Study questions on a helical minibinder for a bacterial protein adenylyltransferase

The target is a protein adenylyltransferase from bacteria, an enzyme of the kind that transfers AMP from ATP onto proteins; the sequence used here may be only one domain of it.

Target sequence: MTFDPFGDFETAGYLQNSLQLKDPTEVKESEHFAFELSIEEALAYLAKTKPIDYTSVLKVHEILFSGFYPWAGKDRNELVPHLAVFKGLHGDPRATVFEHPNAIKMSVDYALELAADHKRFRERPGEVMGQLAFAHPFLDGNGRTILLVFMELCYRARFAIDWSKTTKDDYLRALSDEIREPRERHLDHYLKPFVVDIASRDEWPATISSIRGLDGLDKEGITYESLDNPEVQQIYKTYRARSLDTSGPQESDD

The site combines helices and loops. On the target's helices, Phe33, Ala34, Leu37 and Ile63 offer greasy surface, while Glu26, Glu29, Glu36, Glu40 and Glu41 bring negative charge. Loop residues Leu19, Leu21, Ser66, Gly67 and Phe68 border it. The binder is a minibinder of 65 residues, whose second and third helices face this site.

Starting binder sequence: DRLDRFVRKARRAFSRADDDDDDFDQLFRQFRRLIRDAREEGDDELANALFILFLQLWLSRRRRR

Computed backbone of the complex, before any changes:
Amino acid sequence: MTFDPFGDFETAGYLQNSLQLKDPTEVKESEHFAFELSIEEALAYLAKTKPIDYTSVLKVHEILFSGFYPWAGKDRNELVPHLAVFKGLHGDPRATVFEHPNAIKMSVDYALELAADHKRFRERPGEVMGQLAFAHPFLDGNGRTILLVFMELCYRARFAIDWSKTTKDDYLRALSDEIREPRERHLDHYLKPFVVDIASRDEWPATISSIRGLDGLDKEGITYESLDNPEVQQIYKTYRARSLDTSGPQESDD
Amino acid sequence: DRLDRFVRKARRAFSRADDDDDDFDQLFRQFRRLIRDAREEGDDELANALFILFLQLWLSRRRRR
Repeated sequence: MTFDPFGDFETAGYLQNSLQLKDPTEVKESEHFAFELSIEEALAYLAKTKPIDYTSVLKVHEILFSGFYPWAGKDRNELVPHLAVFKGLHGDPRATVFEHPNAIKMSVDYALELAADHKRFRERPGEVMGQLAFAHPFLDGNGRTILLVFMELCYRARFAIDWSKTTKDDYLRALSDEIREPRERHLDHYLKPFVVDIASRDEWPATISSIRGLDGLDKEGITYESLDNPEVQQIYKTYRARSLDTSGPQESDD
Repeated sequence: DRLDRFVRKARRAFSRADDDDDDFDQLFRQFRRLIRDAREEGDDELANALFILFLQLWLSRRRRR
């Protein structure tokens, strides 16, 4: 029997954890406590790691959550390769679909390649963050994991985002729009005014603790659907048609 | 042994820090150092045991408040 991250936790809003908690509020608080307890270790790992690759992203999640989530450090392709994950109702045009499990690593690798072009990355930080968020590698803890990786990538590219000038609602809206329409630069336009010169890593734990919206894509409104569902398959076909840039310009309509 | 002594010390300190946020913050920093040190030594089993212990104590404190 393979590991089942849900166990007998069929109710939305919680996952199998080391204390077998089933109250969504306690799970959310305990997950955040795990993050706060391990954030400095995760940041130290990132600072020492060269190069940052997909294994690094998995390791950050493991460092942050391994005491609380027995599945920490393992991606959706390993744990639930048969499920698509949505933020919101999958029939709602405002819903966000996350990357297909079998393409998660490729999607993260692409984001890391974009970040390696430091000049482009500084001009388009939202495309990198949006691609990482779209990849959505884990069952939970994505926002926190992705933020730490993103901050280290920015640091290596010699810039930062002034998160104190962002708001939860505007950031999450721009991020959701970026995932749905990746060529429209929604998140770039939102973040561009907040690009600043590099700040000391010493300030990062305090900065990160002040950021709102880190859990906005991870818990509330998350739904699961079978990848065998034809409607779900059509959604991924639509995303691939809009996002495909490898075969050149293919604007079949406007 | 070493783990048993840490556990007993932590339980005593937690009991005294139950209603004092400054004492709890000190205990939080101590546990973070112990967990980090265990991971740096490659003892992930000890690190996870310490993590679970502290989370249980923290939740117990939260439920009483």

Every structure and every ranking below is computed; none of it has been measured in a laboratory. Each mutant is compared with the baseline, meaning the best design so far, and replaces it only if it ranks higher. At the outset the baseline is the starting binder.

What happens with tyrosine in place of Phe51 and valine in place of Arg63, both on the binder's third helix?

Prediction: the mutant ranks lower, and the baseline stays. In the baseline, Phe51 lies against the target's Ala34, Leu37, Gly67 and Phe68, and Arg63 forms a salt bridge with Glu26. The mutant's placement is too uncertain to read new contacts. Valine has no charge to offer Glu26, which may contribute, but the two changes cannot be separated.

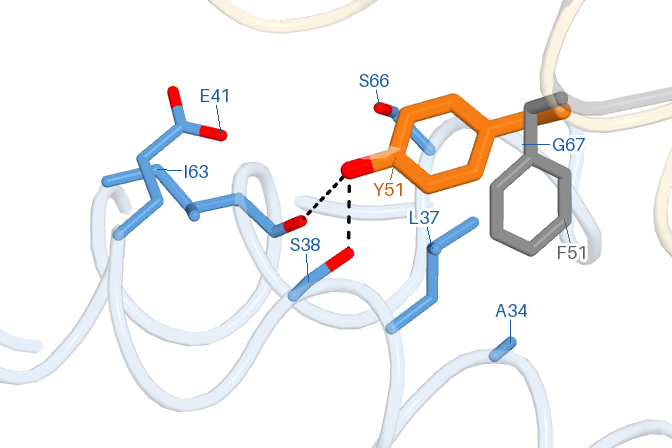
Close-up of tyrosine (orange) in place of the binder's Phe51 (gray), with target residues including Ala34, Leu37, Ser66 and Gly67 in blue. Each close-up shows one of several predicted models, with close polar atoms joined by dashes; the description keeps to bonds found in a majority of the models.

Now take tyrosine in place of Trp58 and histidine in place of Arg62, also on the third helix. Does the ranking move?

Prediction: hardly at all; the mutant ranks level with the baseline, which is kept. Trp58 touches the target's Glu29 and Phe33, and Tyr58 keeps only Phe33. Arg62 has a salt bridge with Glu29, where His62 makes a hydrogen bond. Perhaps the ranking holds because an aromatic ring still meets Phe33 and a polar group still meets Glu29.

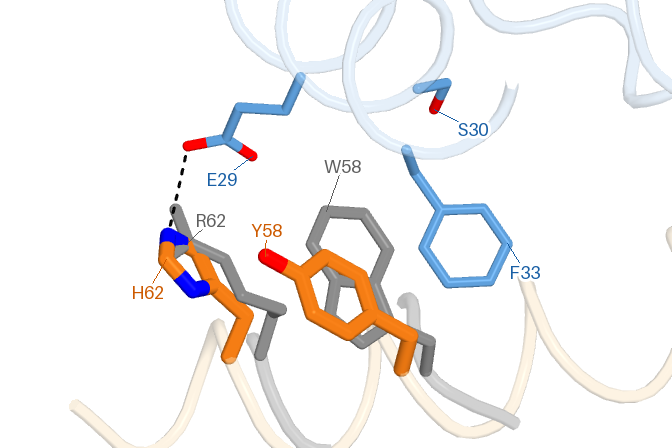
Close-up of tyrosine in place of Trp58 and histidine in place of Arg62, with the target's Glu29, Ser30 and Phe33.

What if tyrosine stands in place of Arg39 on helix two, and glycine in place of Phe54 on helix three?

Prediction: again there is no clear difference, so the baseline remains. Arg39 gives up its salt bridge with the target's Glu41; Tyr39 instead rests on Gly67 and hydrogen-bonds to its backbone. Phe54 covers Phe33 and Leu37, whereas Gly54 leaves only a trace of contact with Phe33. The whole binder also shifts, and Arg36 now pairs with Glu41. That replacement charge pair may offset some of the loss.

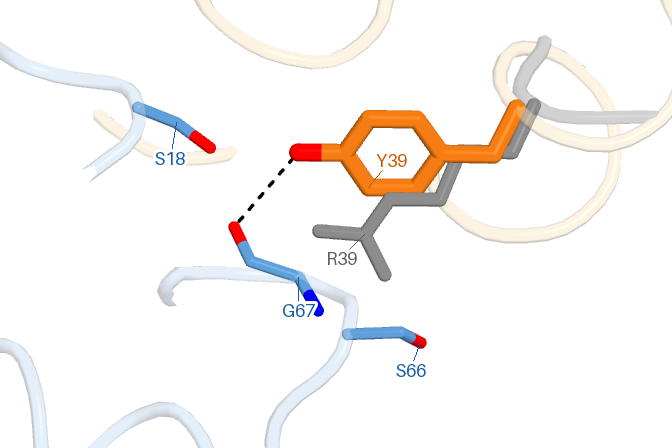
Close-up of tyrosine in place of Arg39, the old binder laid onto the new pose, with the target's Ser18, Ser66 and Gly67.

On helix three, how does the calculation treat valine in place of Asn48 together with leucine in place of Trp58?

Prediction: it disfavors the pair, and the baseline is unchanged. Asn48 only grazes the target's Ser66 and Gly67, while Trp58 lies on Glu29 and Phe33. No dependable placement emerges for the mutant, so its contacts are unknown. One possible factor is that valine cannot offer Ser66 the polar group that asparagine has, but the two changes come together and their shares cannot be told apart.

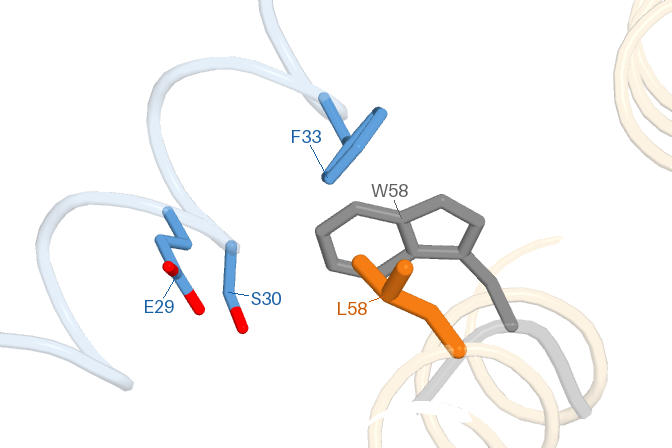
Close-up of leucine in place of Trp58, with the target's Glu29, Ser30 and Phe33.

Helix two carries two arginines close together. What follows from lysine in place of Arg36 and valine in place of Arg39?

Prediction: a lower rank, with the baseline retained. Arg36 has no lasting contact with the target here, but Arg39 forms a salt bridge with Glu41. The new side chains cannot be placed with confidence. Losing the positive charge at position 39 is a plausible cause, since valine cannot pair with a glutamate.

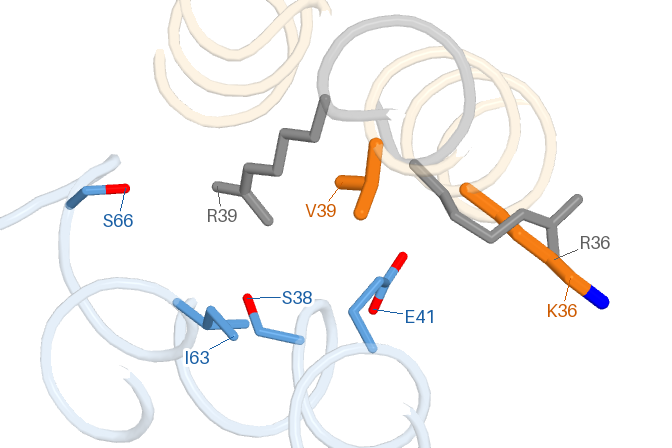
Close-up of valine in place of Arg39 and lysine in place of Arg36, with the target's Ser38, Glu41, Ile63 and Ser66.

Consider arginine in place of Phe54 and methionine in place of Leu55, neighbors on helix three. Better or worse?

Prediction: worse, so the baseline carries on. Phe54 sits on the target's Phe33 and Leu37; Leu55 reaches Leu19, Ser30, Phe33 and Phe68. The mutant's interface is not resolved reliably. A charged arginine probably suits the greasy Phe33 and Leu37 less well than phenylalanine, though methionine's share is unknown.

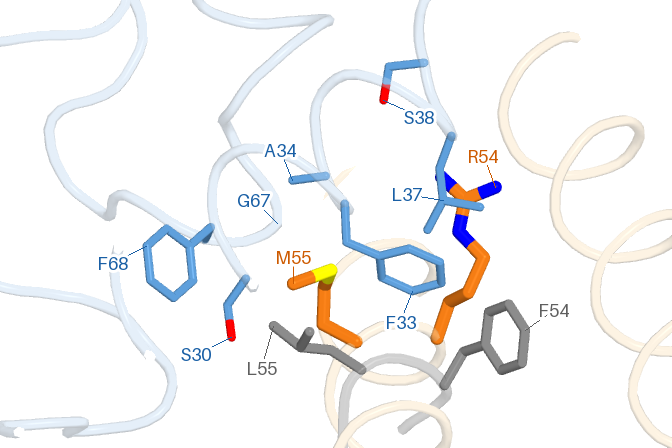
Close-up of methionine in place of Leu55 and arginine in place of Phe54, with target residues including Ser30, Phe33, Leu37 and Phe68.

Does the binder tolerate isoleucine in place of Arg32 on helix two, combined with glutamine in place of Leu59 on helix three?

Prediction: the combination ranks lower and is not carried forward. Arg32 lies along the target's Leu37, and Leu59 covers Leu21. What replaces those contacts is unclear, because the modelled position is unreliable. Glutamine is more polar than leucine, which may make it a poorer partner for Leu21.

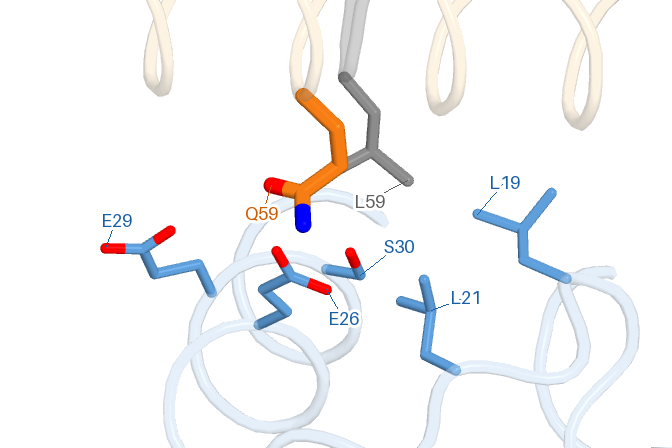
Close-up of glutamine in place of Leu59, with the target's Leu19, Leu21, Glu26, Glu29 and Ser30.

The same two positions can be filled differently: valine in place of Arg32 and asparagine in place of Leu59. Is this any kinder?

Prediction: no, this mutant is also disfavored, and the baseline stands. The contacts at stake are the same, Arg32 with the target's Leu37 and Leu59 with Leu21, and again the new ones cannot be trusted. Asparagine is polar too, so a mismatch with Leu21 remains a reasonable guess, but position 32 changes both times and could matter equally.

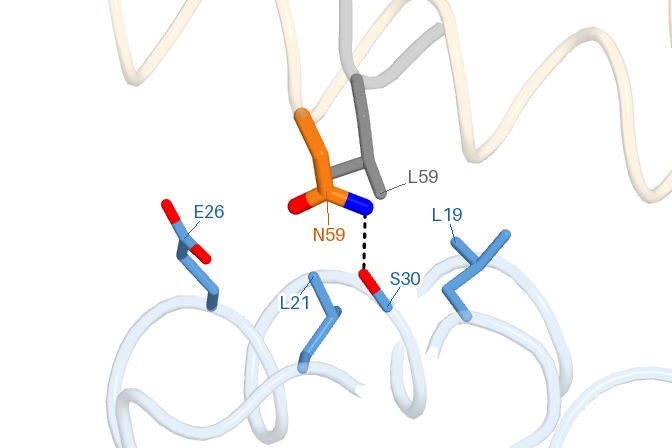
Close-up of asparagine in place of Leu59, with the target's Leu19, Leu21, Glu26 and Ser30.

What does the calculation make of leucine in place of Phe14 on helix one and threonine in place of Phe51 on helix three?

Prediction: it favors them strongly; the mutant ranks far higher and becomes the baseline. Position 14 has no steady contact with the target before or after. At 51, the broad contact with Ala34, Leu37, Gly67 and Phe68 shrinks to Gly67 alone. Nearby, Asn48 now touches Ser66 and hydrogen-bonds to it, and Arg36 touches Glu41. The smaller threonine may leave room for Asn48, although Leu14 cannot be excluded as a contributor.

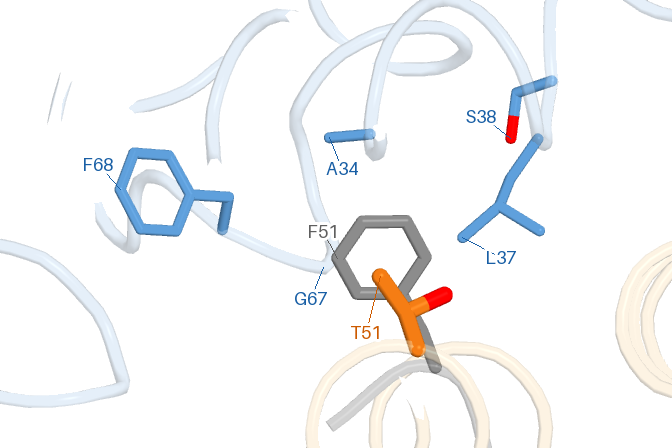
Close-up of threonine in place of Phe51, with the target's Ala34, Leu37, Ser38, Gly67 and Phe68.

Starting from that new baseline, what of tyrosine in place of Phe28 on helix two and methionine in place of Leu59 on helix three?

Prediction: the mutant falls far below the baseline and is dropped. Phe28 touches the target's Phe33, Glu36 and Leu37, but Tyr28 keeps only Leu37. Met59 retains Leu59's contacts with Leu21 and Glu26. Elsewhere, hydrogen bonds from Arg39 to Ser38 and from Asn48 to the backbone of Gly67 disappear. Tyrosine's added polarity may fit this greasy patch less well, but the pair is not separated.

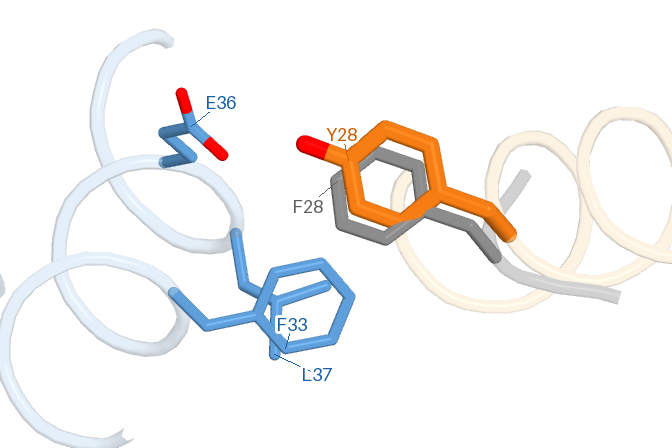
Close-up of tyrosine in place of Phe28, with the target's Phe33, Glu36 and Leu37.

Suppose phenylalanine stands in place of both Trp58 and Arg63 on helix three. Which way does the ranking go?

Prediction: neither way to any clear extent, so the baseline is kept. Trp58 rests on the target's Phe33; Phe58 does too, and adds Glu29. Arg63's salt bridge with Glu26 becomes simple contact from Phe63. The retained aromatic contact at 58 may help to balance the lost charge pair.

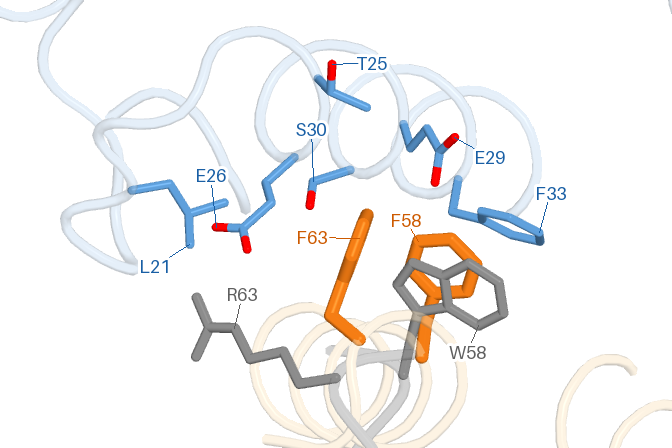
Close-up of phenylalanine in place of Trp58 and of Arg63, with target residues including Leu21, Glu26, Glu29 and Phe33.

How costly or helpful is arginine in place of Phe31 on helix two with asparagine in place of Arg62 on helix three?

Prediction: costly, for this mutant ranks far lower and the baseline survives. Phe31 makes only marginal contact with the target's Leu37. Arg62 does much more, forming salt bridges with both Glu26 and Glu29. The mutant's own contacts are uncertain. Asparagine carries no charge to answer the two glutamates, a likely part of the loss, though Arg31 may share in it.

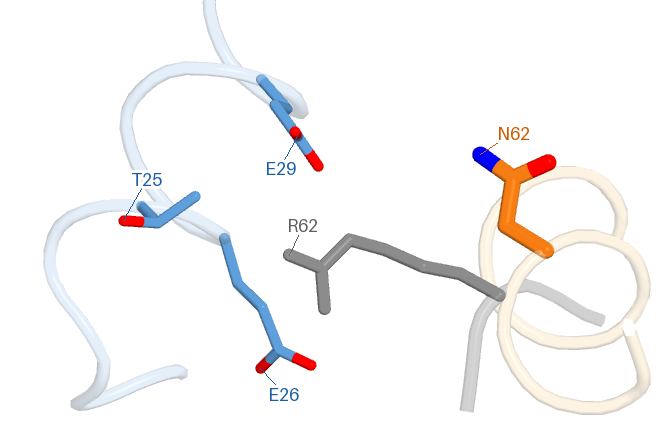
Close-up of asparagine in place of Arg62, with the target's Thr25, Glu26 and Glu29.

Helix two again: can lysine stand in place of both Phe28 and Arg36?

Prediction: not without a lower rank, and the baseline holds. Lys28 keeps the target's Phe33 but loses Glu36 and Leu37, while Lys36 has only slight contact with Glu41, which Arg36 touches more fully. The hydrogen bonds of Arg39 to Ser38 and Asn48 to Gly67's backbone are lost as well. A charged side chain is probably a weaker match for Leu37 than phenylalanine is.

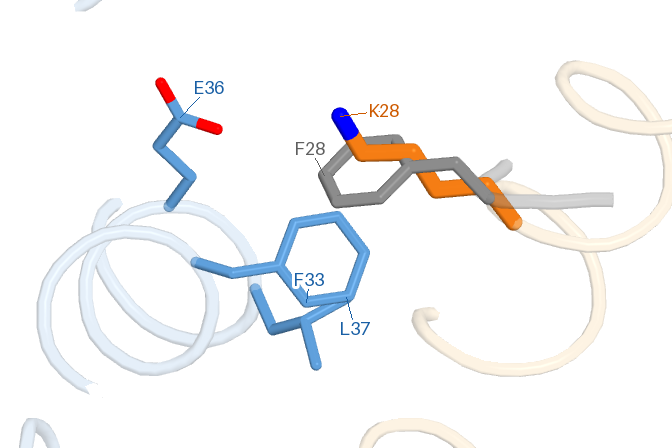
Close-up of lysine in place of Phe28, with the target's Phe33, Glu36 and Leu37.

What is expected of leucine in place of Trp58 and valine in place of Leu59, side by side on helix three?

Prediction: a higher rank, making this mutant the new baseline. Leu58 still covers the target's Phe33 and adds Glu29. Val59 holds on to Leu21 but lets go of Glu26. Both side chains remain greasy, which may be why the smaller sizes are accepted; the contacts do not fully explain the gain or show which change brings it.

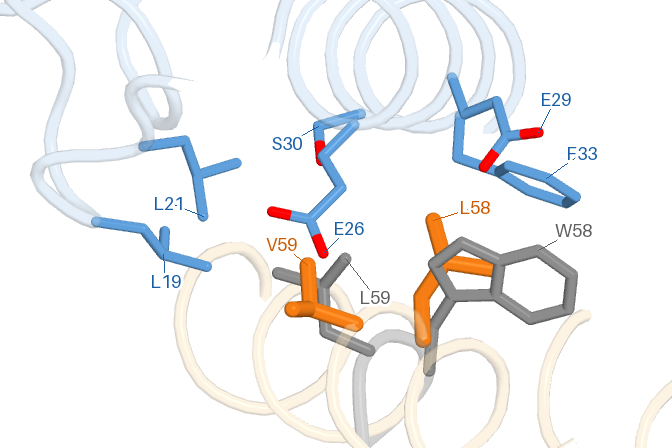
Close-up of valine in place of Leu59 and leucine in place of Trp58, with target residues including Leu21, Glu26, Glu29 and Phe33.

With those changes in place, how does valine in place of Ile35 on helix two fare alongside tyrosine in place of Leu57 on helix three?

Prediction: the calculation favors it, and it takes over as the baseline. Ile35 lies against the target's Leu37, while Val35 merely brushes Leu37 and Ser38. Position 57 has no steady contact either way. Meanwhile Thr51 gains Ala34 and Leu37, and Leu55 gains Phe33. These neighboring contacts may make up for the weaker one at 35; what Tyr57 contributes is unclear.

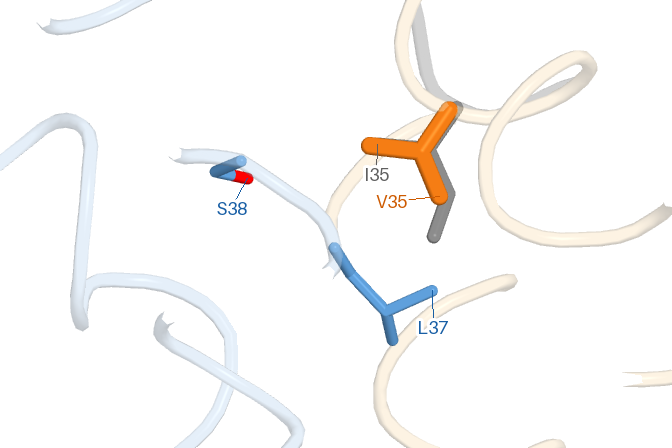
Close-up of valine in place of Ile35, with the target's Leu37 and Ser38.

This last mutant is the best design overall, and it ranks far above the starting binder. It carries Leu14, Val35, Thr51, Tyr57, Leu58 and Val59.

Final binder sequence: DRLDRFVRKARRALSRADDDDDDFDQLFRQFRRLVRDAREEGDDELANALTILFLQYLVSRRRRR

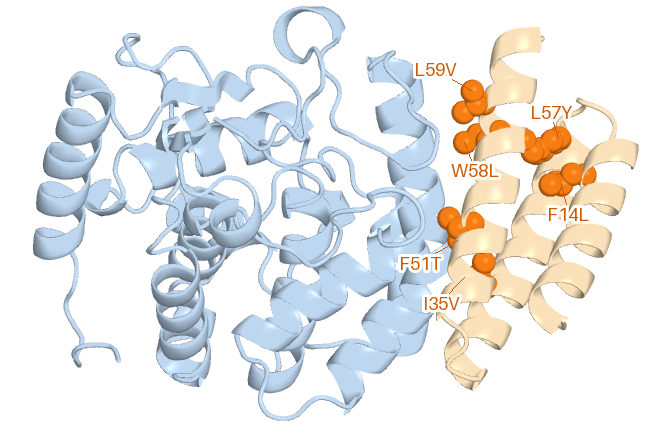
The whole final complex, with the target in pale blue, the binder in pale orange, and the side chains that differ from the start as orange spheres.

What, then, does this target want from a binder? The predictions favor a greasy core over the target's Phe33 and Leu37, supplied by binder positions 28, 54, 55 and 58. Phenylalanine looks best at 28, since tyrosine and lysine both appear in lower-ranked mutants. Position 58 accepts aromatic residues or leucine, and 59 seems to want a greasy side chain against Leu21, with valine in the best design. At 51, small threonine is preferred to phenylalanine, beside an Asn48 that can bond with Ser66 and Gly67. Around this core, arginines at 36, 39, 62 and 63 answer the target's glutamates; 62 and 63 tolerate some replacements, but asparagine at 62 belongs to a far lower-ranked mutant. The predictions advise against charge at 28 or 54, polar amides at 59, and valine at 39 or 48. Since the changes come in pairs, each of these lessons is a lead rather than an isolated effect.